Substitutions in a minibinder against asymmetrical bis(5'-nucleosyl)-tetraphosphatase

The target is bis(5'-nucleosyl)-tetraphosphatase [asymmetrical] from Endomicrobiia.

Target sequence: MLKEFSCGAVVYKVESGQPVFLLVFSKRNGNWGFPKGHIESGETEKSAAKREIFEETGISEIEFVGNFRAEDTYIISGALKETKDKPVEKHSVYFLAKALIETEKYDVNEISEVAWFNKADAKNKLSFENQKKMLELANEAIIKTEGI

Starting binder sequence: MRERVVKVAKRYVKIFNANGKFGDPDDPKNLKVINYKAGDKEEAKKYPLEDLEDGTYFVAEFESKEGHHATVVLFEKDGELDFVSIRIKYVLQ

Computed backbone of the complex, before any changes:
Amino acid sequence: MLKEFSCGAVVYKVESGQPVFLLVFSKRNGNWGFPKGHIESGETEKSAAKREIFEETGISEIEFVGNFRAEDTYIISGALKETKDKPVEKHSVYFLAKALIETEKYDVNEISEVAWFNKADAKNKLSFENQKKMLELANEAIIKTEGI
Amino acid sequence: MRERVVKVAKRYVKIFNANGKFGDPDDPKNLKVINYKAGDKEEAKKYPLEDLEDGTYFVAEFESKEGHHATVVLFEKDGELDFVSIRIKYVLQ
């Protein structure tokens, strides 16, 4: 079976003692999700996740938190030219990343497809069950790490 | 230590099992322990982890009734078992 590999992160910050999560709206798919994309030649998983966070949200100042790594593998229809409309084994890896820079340094309004949500709202915005479970796992890790 | 590691690791499988693919992970018919290891970061790196702290890592591997696989890696810190990673692989149905 053909394989595809993607990396991304649950990106968060803490506001008023509560985690808030960064989601990106996909105009192509019409849904909200975590920043994620295919690994490119020569990248590590973390370098790919950092690049995808920057490309999709404009945020470059992040810290990967703990050794958090969650991988989900499932069968989907392929998204690359050579895999399009074929069954593929999709490997999706998520890290946990704390944003170190507030949005005023990068104008989020110019990227109308990026927004911060509390946990409940993020869960409602996420369309895919695998991303909802990543949110739950990340939230538990954040609470433990941040002492909240 | 094995029992403690397995208990903690199952809690993370339960969190990740929000869509019910593993059934009830507390029911031994639904989730079997198929591997347990303890080692340093070099052992943990075999679960393609990188940038690991020095210390003691534990790996617990589980299989569901349907053959779905979960691997949980934990790190011992200050007398606690901290989450490091989970890897879930679903078999095609």

All structures and binding effects here are predictions from computer-built interfaces, not measurements.

1. If I15->V, E50->L and I86->R are applied to the binder, predicted binding falls sharply. Originally, helix residue I15 rests against target E136 and L137, loop residue E50 lies near the like-charged target E45, and strand residue I86 touches target A70. The mutant cannot be placed reliably, but a long, charged arginine plausibly suits the A70 site poorly.

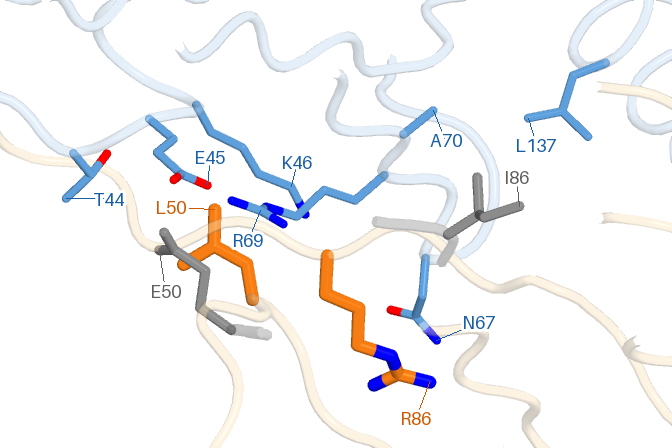
I86->R and E50->L, laid onto the earlier pose near target E45, R69 and A70, with old side chains gray, new ones orange and target residues blue. In every panel, a dashed line is a polar contact in that particular model; some don't hold up in repeat predictions, and the text doesn't count them.

2. Here is what I15->T with L81->H does: it greatly lowers predicted affinity. Strand residue L81 only grazes target K144, whereas I15 covers target L137. Both replacements are more polar and may weaken hydrophobic packing, though the mutant's pose is too uncertain to tell.

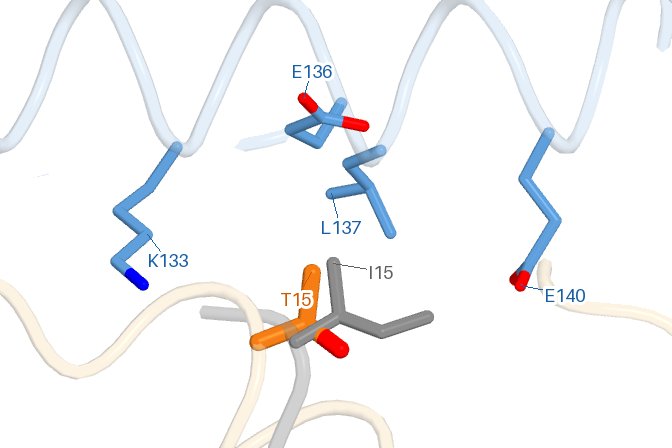
I15->T beside target K133, E136, L137 and E140.

3. The pair L52->V and F83->R weakens predicted affinity severely. Loop residue L52 leans on target N67, and strand residue F83 sits against target F68 and L137. No dependable pose emerges; a charge on that nonpolar patch is a likely cost, although it is not tested alone.

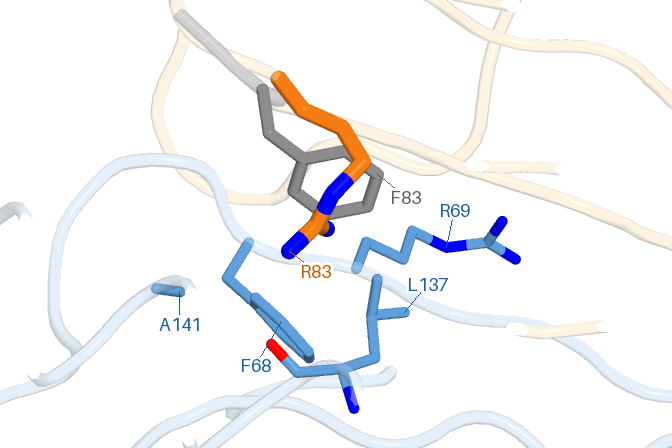
F83->R, laid onto the earlier pose near target F68 and L137.

4. The mutant with Y12->H, I15->Y and L49->D is expected to bind less avidly than the running best, still the starting design. Helix residues Y12 and I15 both meet target L137, while loop residue L49 lies against target R69. Aspartate could in principle pair with that arginine, but no trustworthy pose shows whether it does.

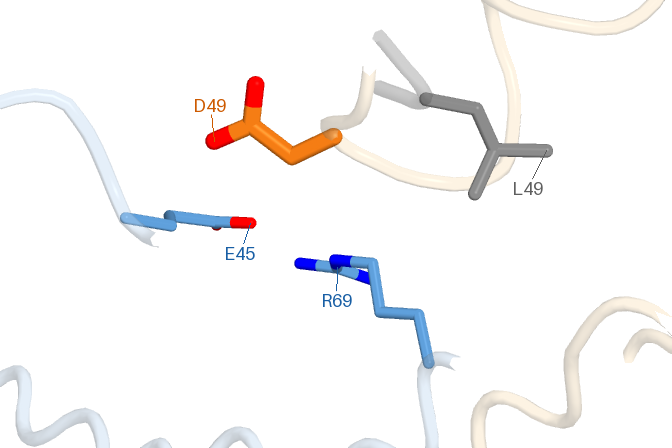
L49->D, laid onto the earlier pose near target E45 and R69.

5. If L31->V and R87->K are applied, predicted binding goes up, and this mutant becomes the running best. Strand position 31 makes no lasting target contact with either residue. K87 touches target E71 as arginine did, without the salt bridge in this model, although later models restore it. Binder F16 also gains contact with E71. A subtle repacking may help, but neither substitution can be credited separately.

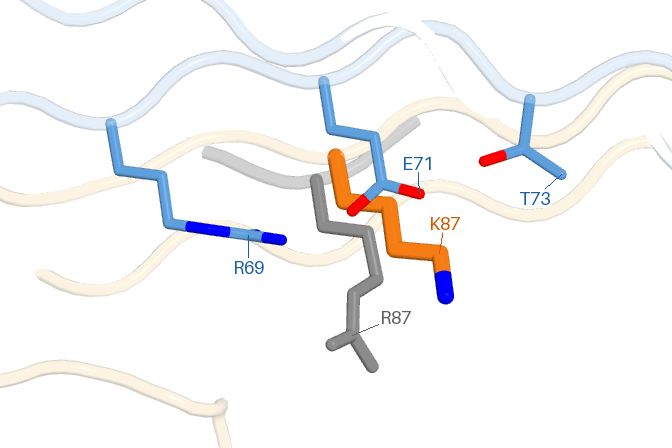
R87->K beside target R69, E71 and T73.

6. Together, F16->W and K89->A lower predicted affinity. On the helix, tryptophan adds hydrogen bonds to target D72 and the E71 backbone and reaches target Y94, but gives up phenylalanine's contact with target L137. On the strand, alanine loses lysine's packing against target T73 and I75 and its salt bridge to target E89. The lost packing may outweigh the new bonds.

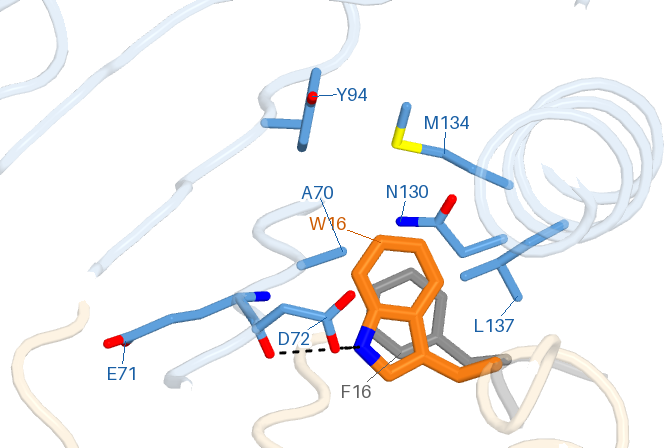
F16->W among target E71, D72, Y94, M134 and L137.

7. Note that I88->L weakens predicted affinity. Both residues form backbone hydrogen bonds with target E71 and T73, so the contacts do not explain the loss. Isoleucine, branched at its beta carbon, generally favors strands and may hold this segment in shape better.

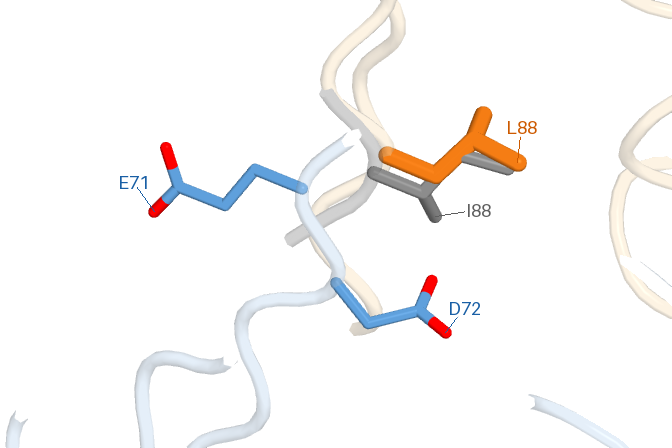
I88->L beside target E71 and D72.

8. The mutant with P48->I, E50->D and F83->Y is expected to bind far less avidly than the running best. Loop residue P48 merely brushes target R69, as E50 does target K46 and N67. F83 is more firmly engaged, so a hydroxyl near target F68 and L137 is a suspect, though there is no reliable pose to check.

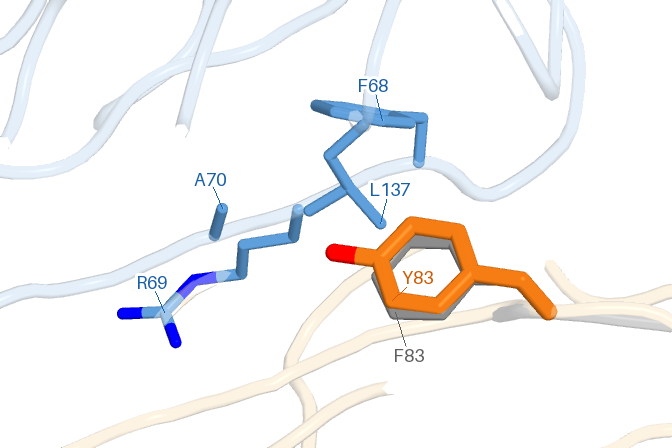
F83->Y, laid onto the earlier pose near target F68, A70 and L137.

9. If Y90->F is applied, predicted binding goes down. This strand position keeps its backbone bonds to target T73 and I75 and its packing against target Y74. Elsewhere, binder E80 loses its salt bridge to target K144, and binder L92 its packing against I75. Removing the hydroxyl may shift the fit slightly.

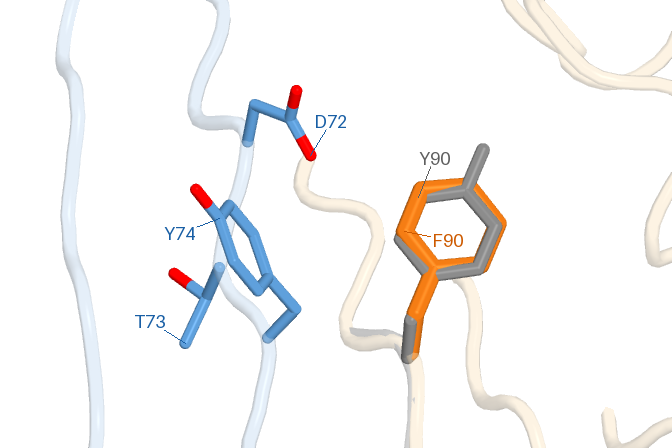
Y90->F beside target D72, T73 and Y74.

10. The combination of E80->Y, F83->Y and K89->V greatly lowers predicted affinity. It removes the strand charges that paired with target K144 and E89, and the mutant has no credible pose. Both mutants carrying F83->Y fare poorly, which suggests, without isolating the cause, that the site prefers phenylalanine.

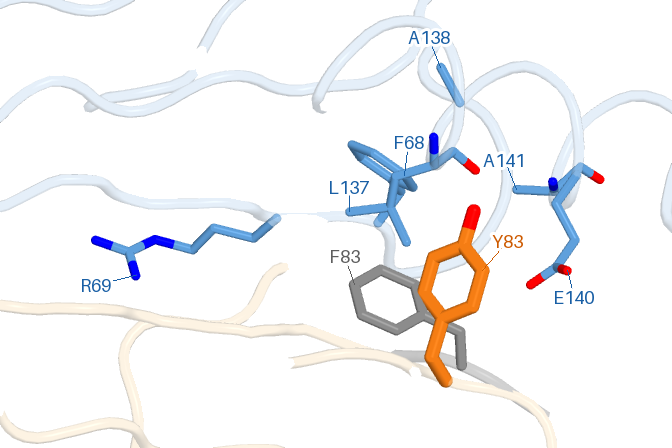
F83->Y, laid onto the earlier pose near target F68, L137 and A141.

11. On its own, K89->L improves predicted affinity and is carried forward. Leucine keeps the packing against target T73 and I75 while surrendering the salt bridge to target E89, and binder L92 moves its contact from target I75 to Y74. Nonpolar coverage, which alanine largely lacked, appears to matter more here than the charge pair.

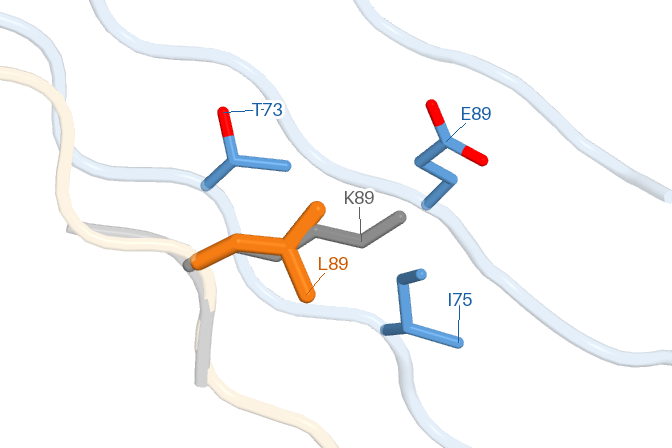
K89->L beside target T73, I75 and E89.

12. The mutant with Y47->D and E50->S is expected to bind less avidly than the running best. Y47, on the second helix, skims target R69, whereas aspartate lands near target E45 and may be repelled. S50 loses the faint contacts with target K46 and N67. A new hydrogen bond from binder Y12 to target E140 apparently does not compensate.

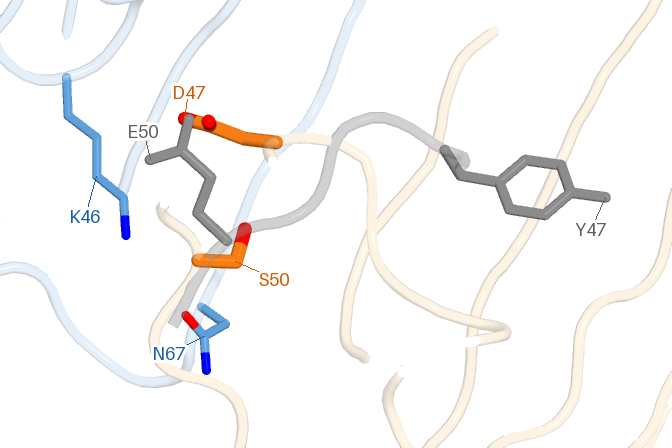
E50->S and Y47->D, with target K46 and N67.

13. If V6->I and L92->I are applied, predicted binding stays about level, and neither is kept from this mutant. Helix position 6 has no persistent target contact. At the strand's end, isoleucine reproduces leucine's packing against target Y74 and backbone bonds to target I75 and S77, consistent with a conservative exchange.

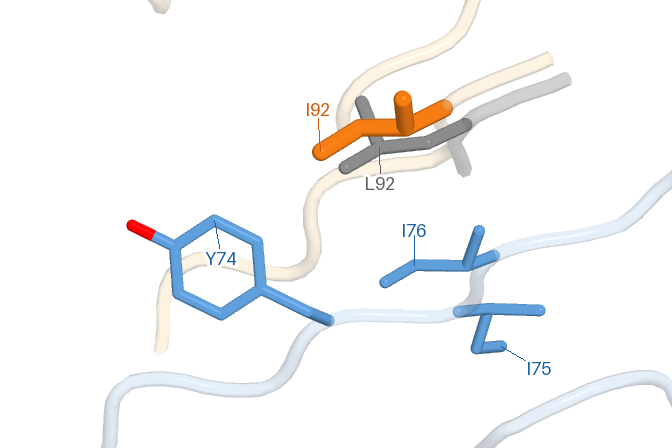
L92->I beside target Y74, I75 and I76.

14. Together, K87->S, I88->Q and Y90->R sharply lower predicted affinity. The binder adopts a different pose: S87 meets target Y74 instead of E71, and Q88 keeps its backbone bond to target T73 but not E71. R90 leaves target T73 through I75 for a backbone bond and salt bridge with E71. Disrupted strand pairing probably accounts for the loss.

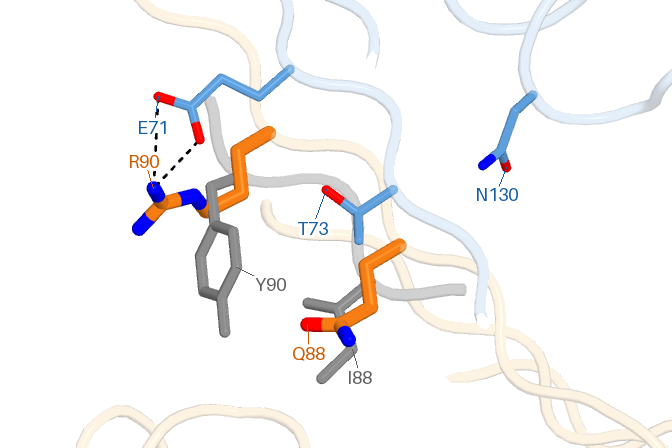
Y90->R and I88->Q near target E71, T73 and N130, with the old binder laid onto the new pose.

15. The set G20->D, P48->G and L92->I greatly improves predicted affinity, and all three are carried forward. Loop position 20 still has no consistent target contact. G48 only brushes target E45 and R69, where proline rested against R69. I92 keeps its backbone bonds but touches target I76 instead of Y74. Because L92->I brought no gain alongside V6->I, the loop substitutions may contribute through conformation, but the contacts leave this unresolved.

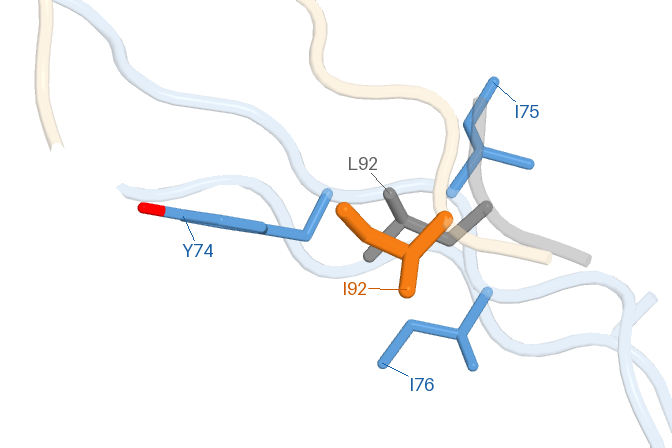
L92->I near target Y74, I75 and I76.

16. The mutant with L49->Q, Y90->Q and I92->K is expected to bind less avidly than the running best. Q49 gains a hydrogen bond to the target N67 backbone. However, Q90 loses its backbone bond to target I75, and K92 loses those to I75 and target S77, along with packing against target I76. The strand's end seems to peel away. Binder L89 also leaves I75, and binder D51 loses its salt bridge to target K46.

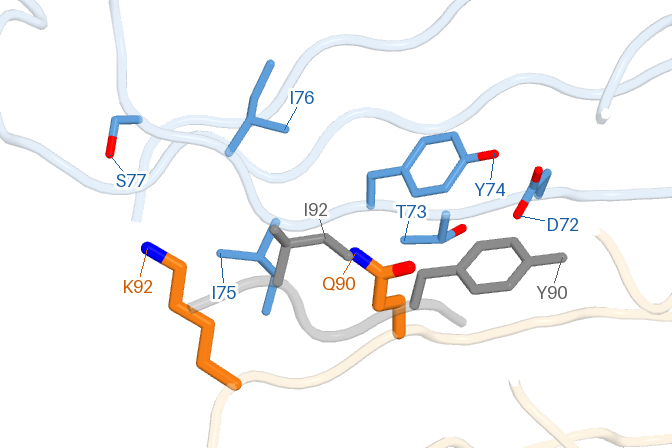
Y90->Q and I92->K along target D72 through S77.

17. If F16->E is applied, predicted binding falls steeply. Phenylalanine nestles among target A70, E71, D72, K133, M134 and L137. Glutamate retains only the L137 packing and brings its charge close to D72, while binder K87 loses its salt bridge to E71. Lost ring packing and charge repulsion are the likely causes.

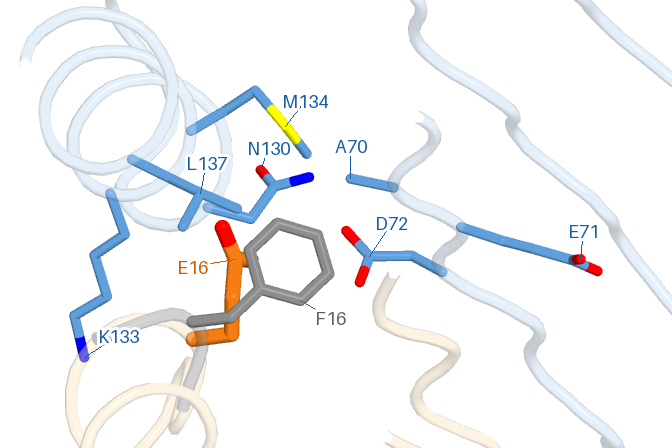
F16->E among target A70, E71, D72, K133, M134 and L137.

The best design overall is mutant 15, which carries G20->D, L31->V, P48->G, R87->K, K89->L and L92->I. Its interface is modelled with confidence, and it is predicted to bind far better than the starting design.

Final binder sequence: MRERVVKVAKRYVKIFNANDKFGDPDDPKNVKVINYKAGDKEEAKKYGLEDLEDGTYFVAEFESKEGHHATVVLFEKDGELDFVSIKILYVIQ

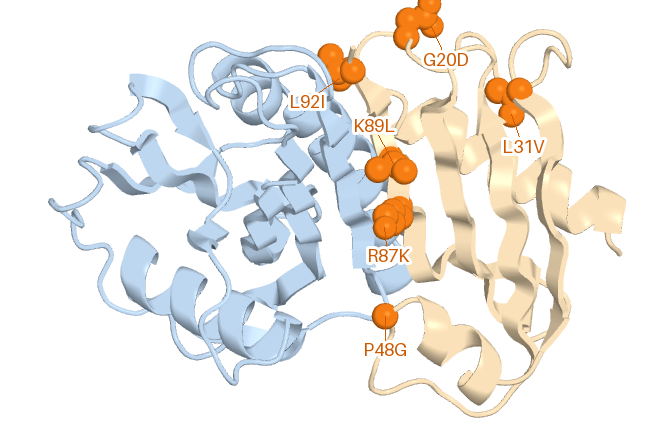
The final complex, with the target pale blue, the binder pale orange and side chains that differ from the start as orange spheres.

The predictions favor a binder that pairs a strand with target R69 through S77, using backbone hydrogen bonds from V84, I86, I88, Y90 and I92. Along that strand they prefer isoleucine at 88, leucine at 89 over target T73 and I75, tyrosine at 90 against target Y74, and isoleucine or leucine at 92. Binder Y12, I15, F16 and F83 cover the nonpolar patch around target L137, with phenylalanine the best residue tried at both 16 and 83. Binder L49 and L52 rest on target R69 and N67, and salt bridges join binder R11, D51 and K87 to target E140, K46 and E71.

The predictions disfavor an acidic side chain near target D72. More tentatively, since these substitutions come in groups, they also disfavor added negative charge near target E45, polar replacements around target L137, and long polar or charged residues in place of binder I86, I88, Y90 or I92.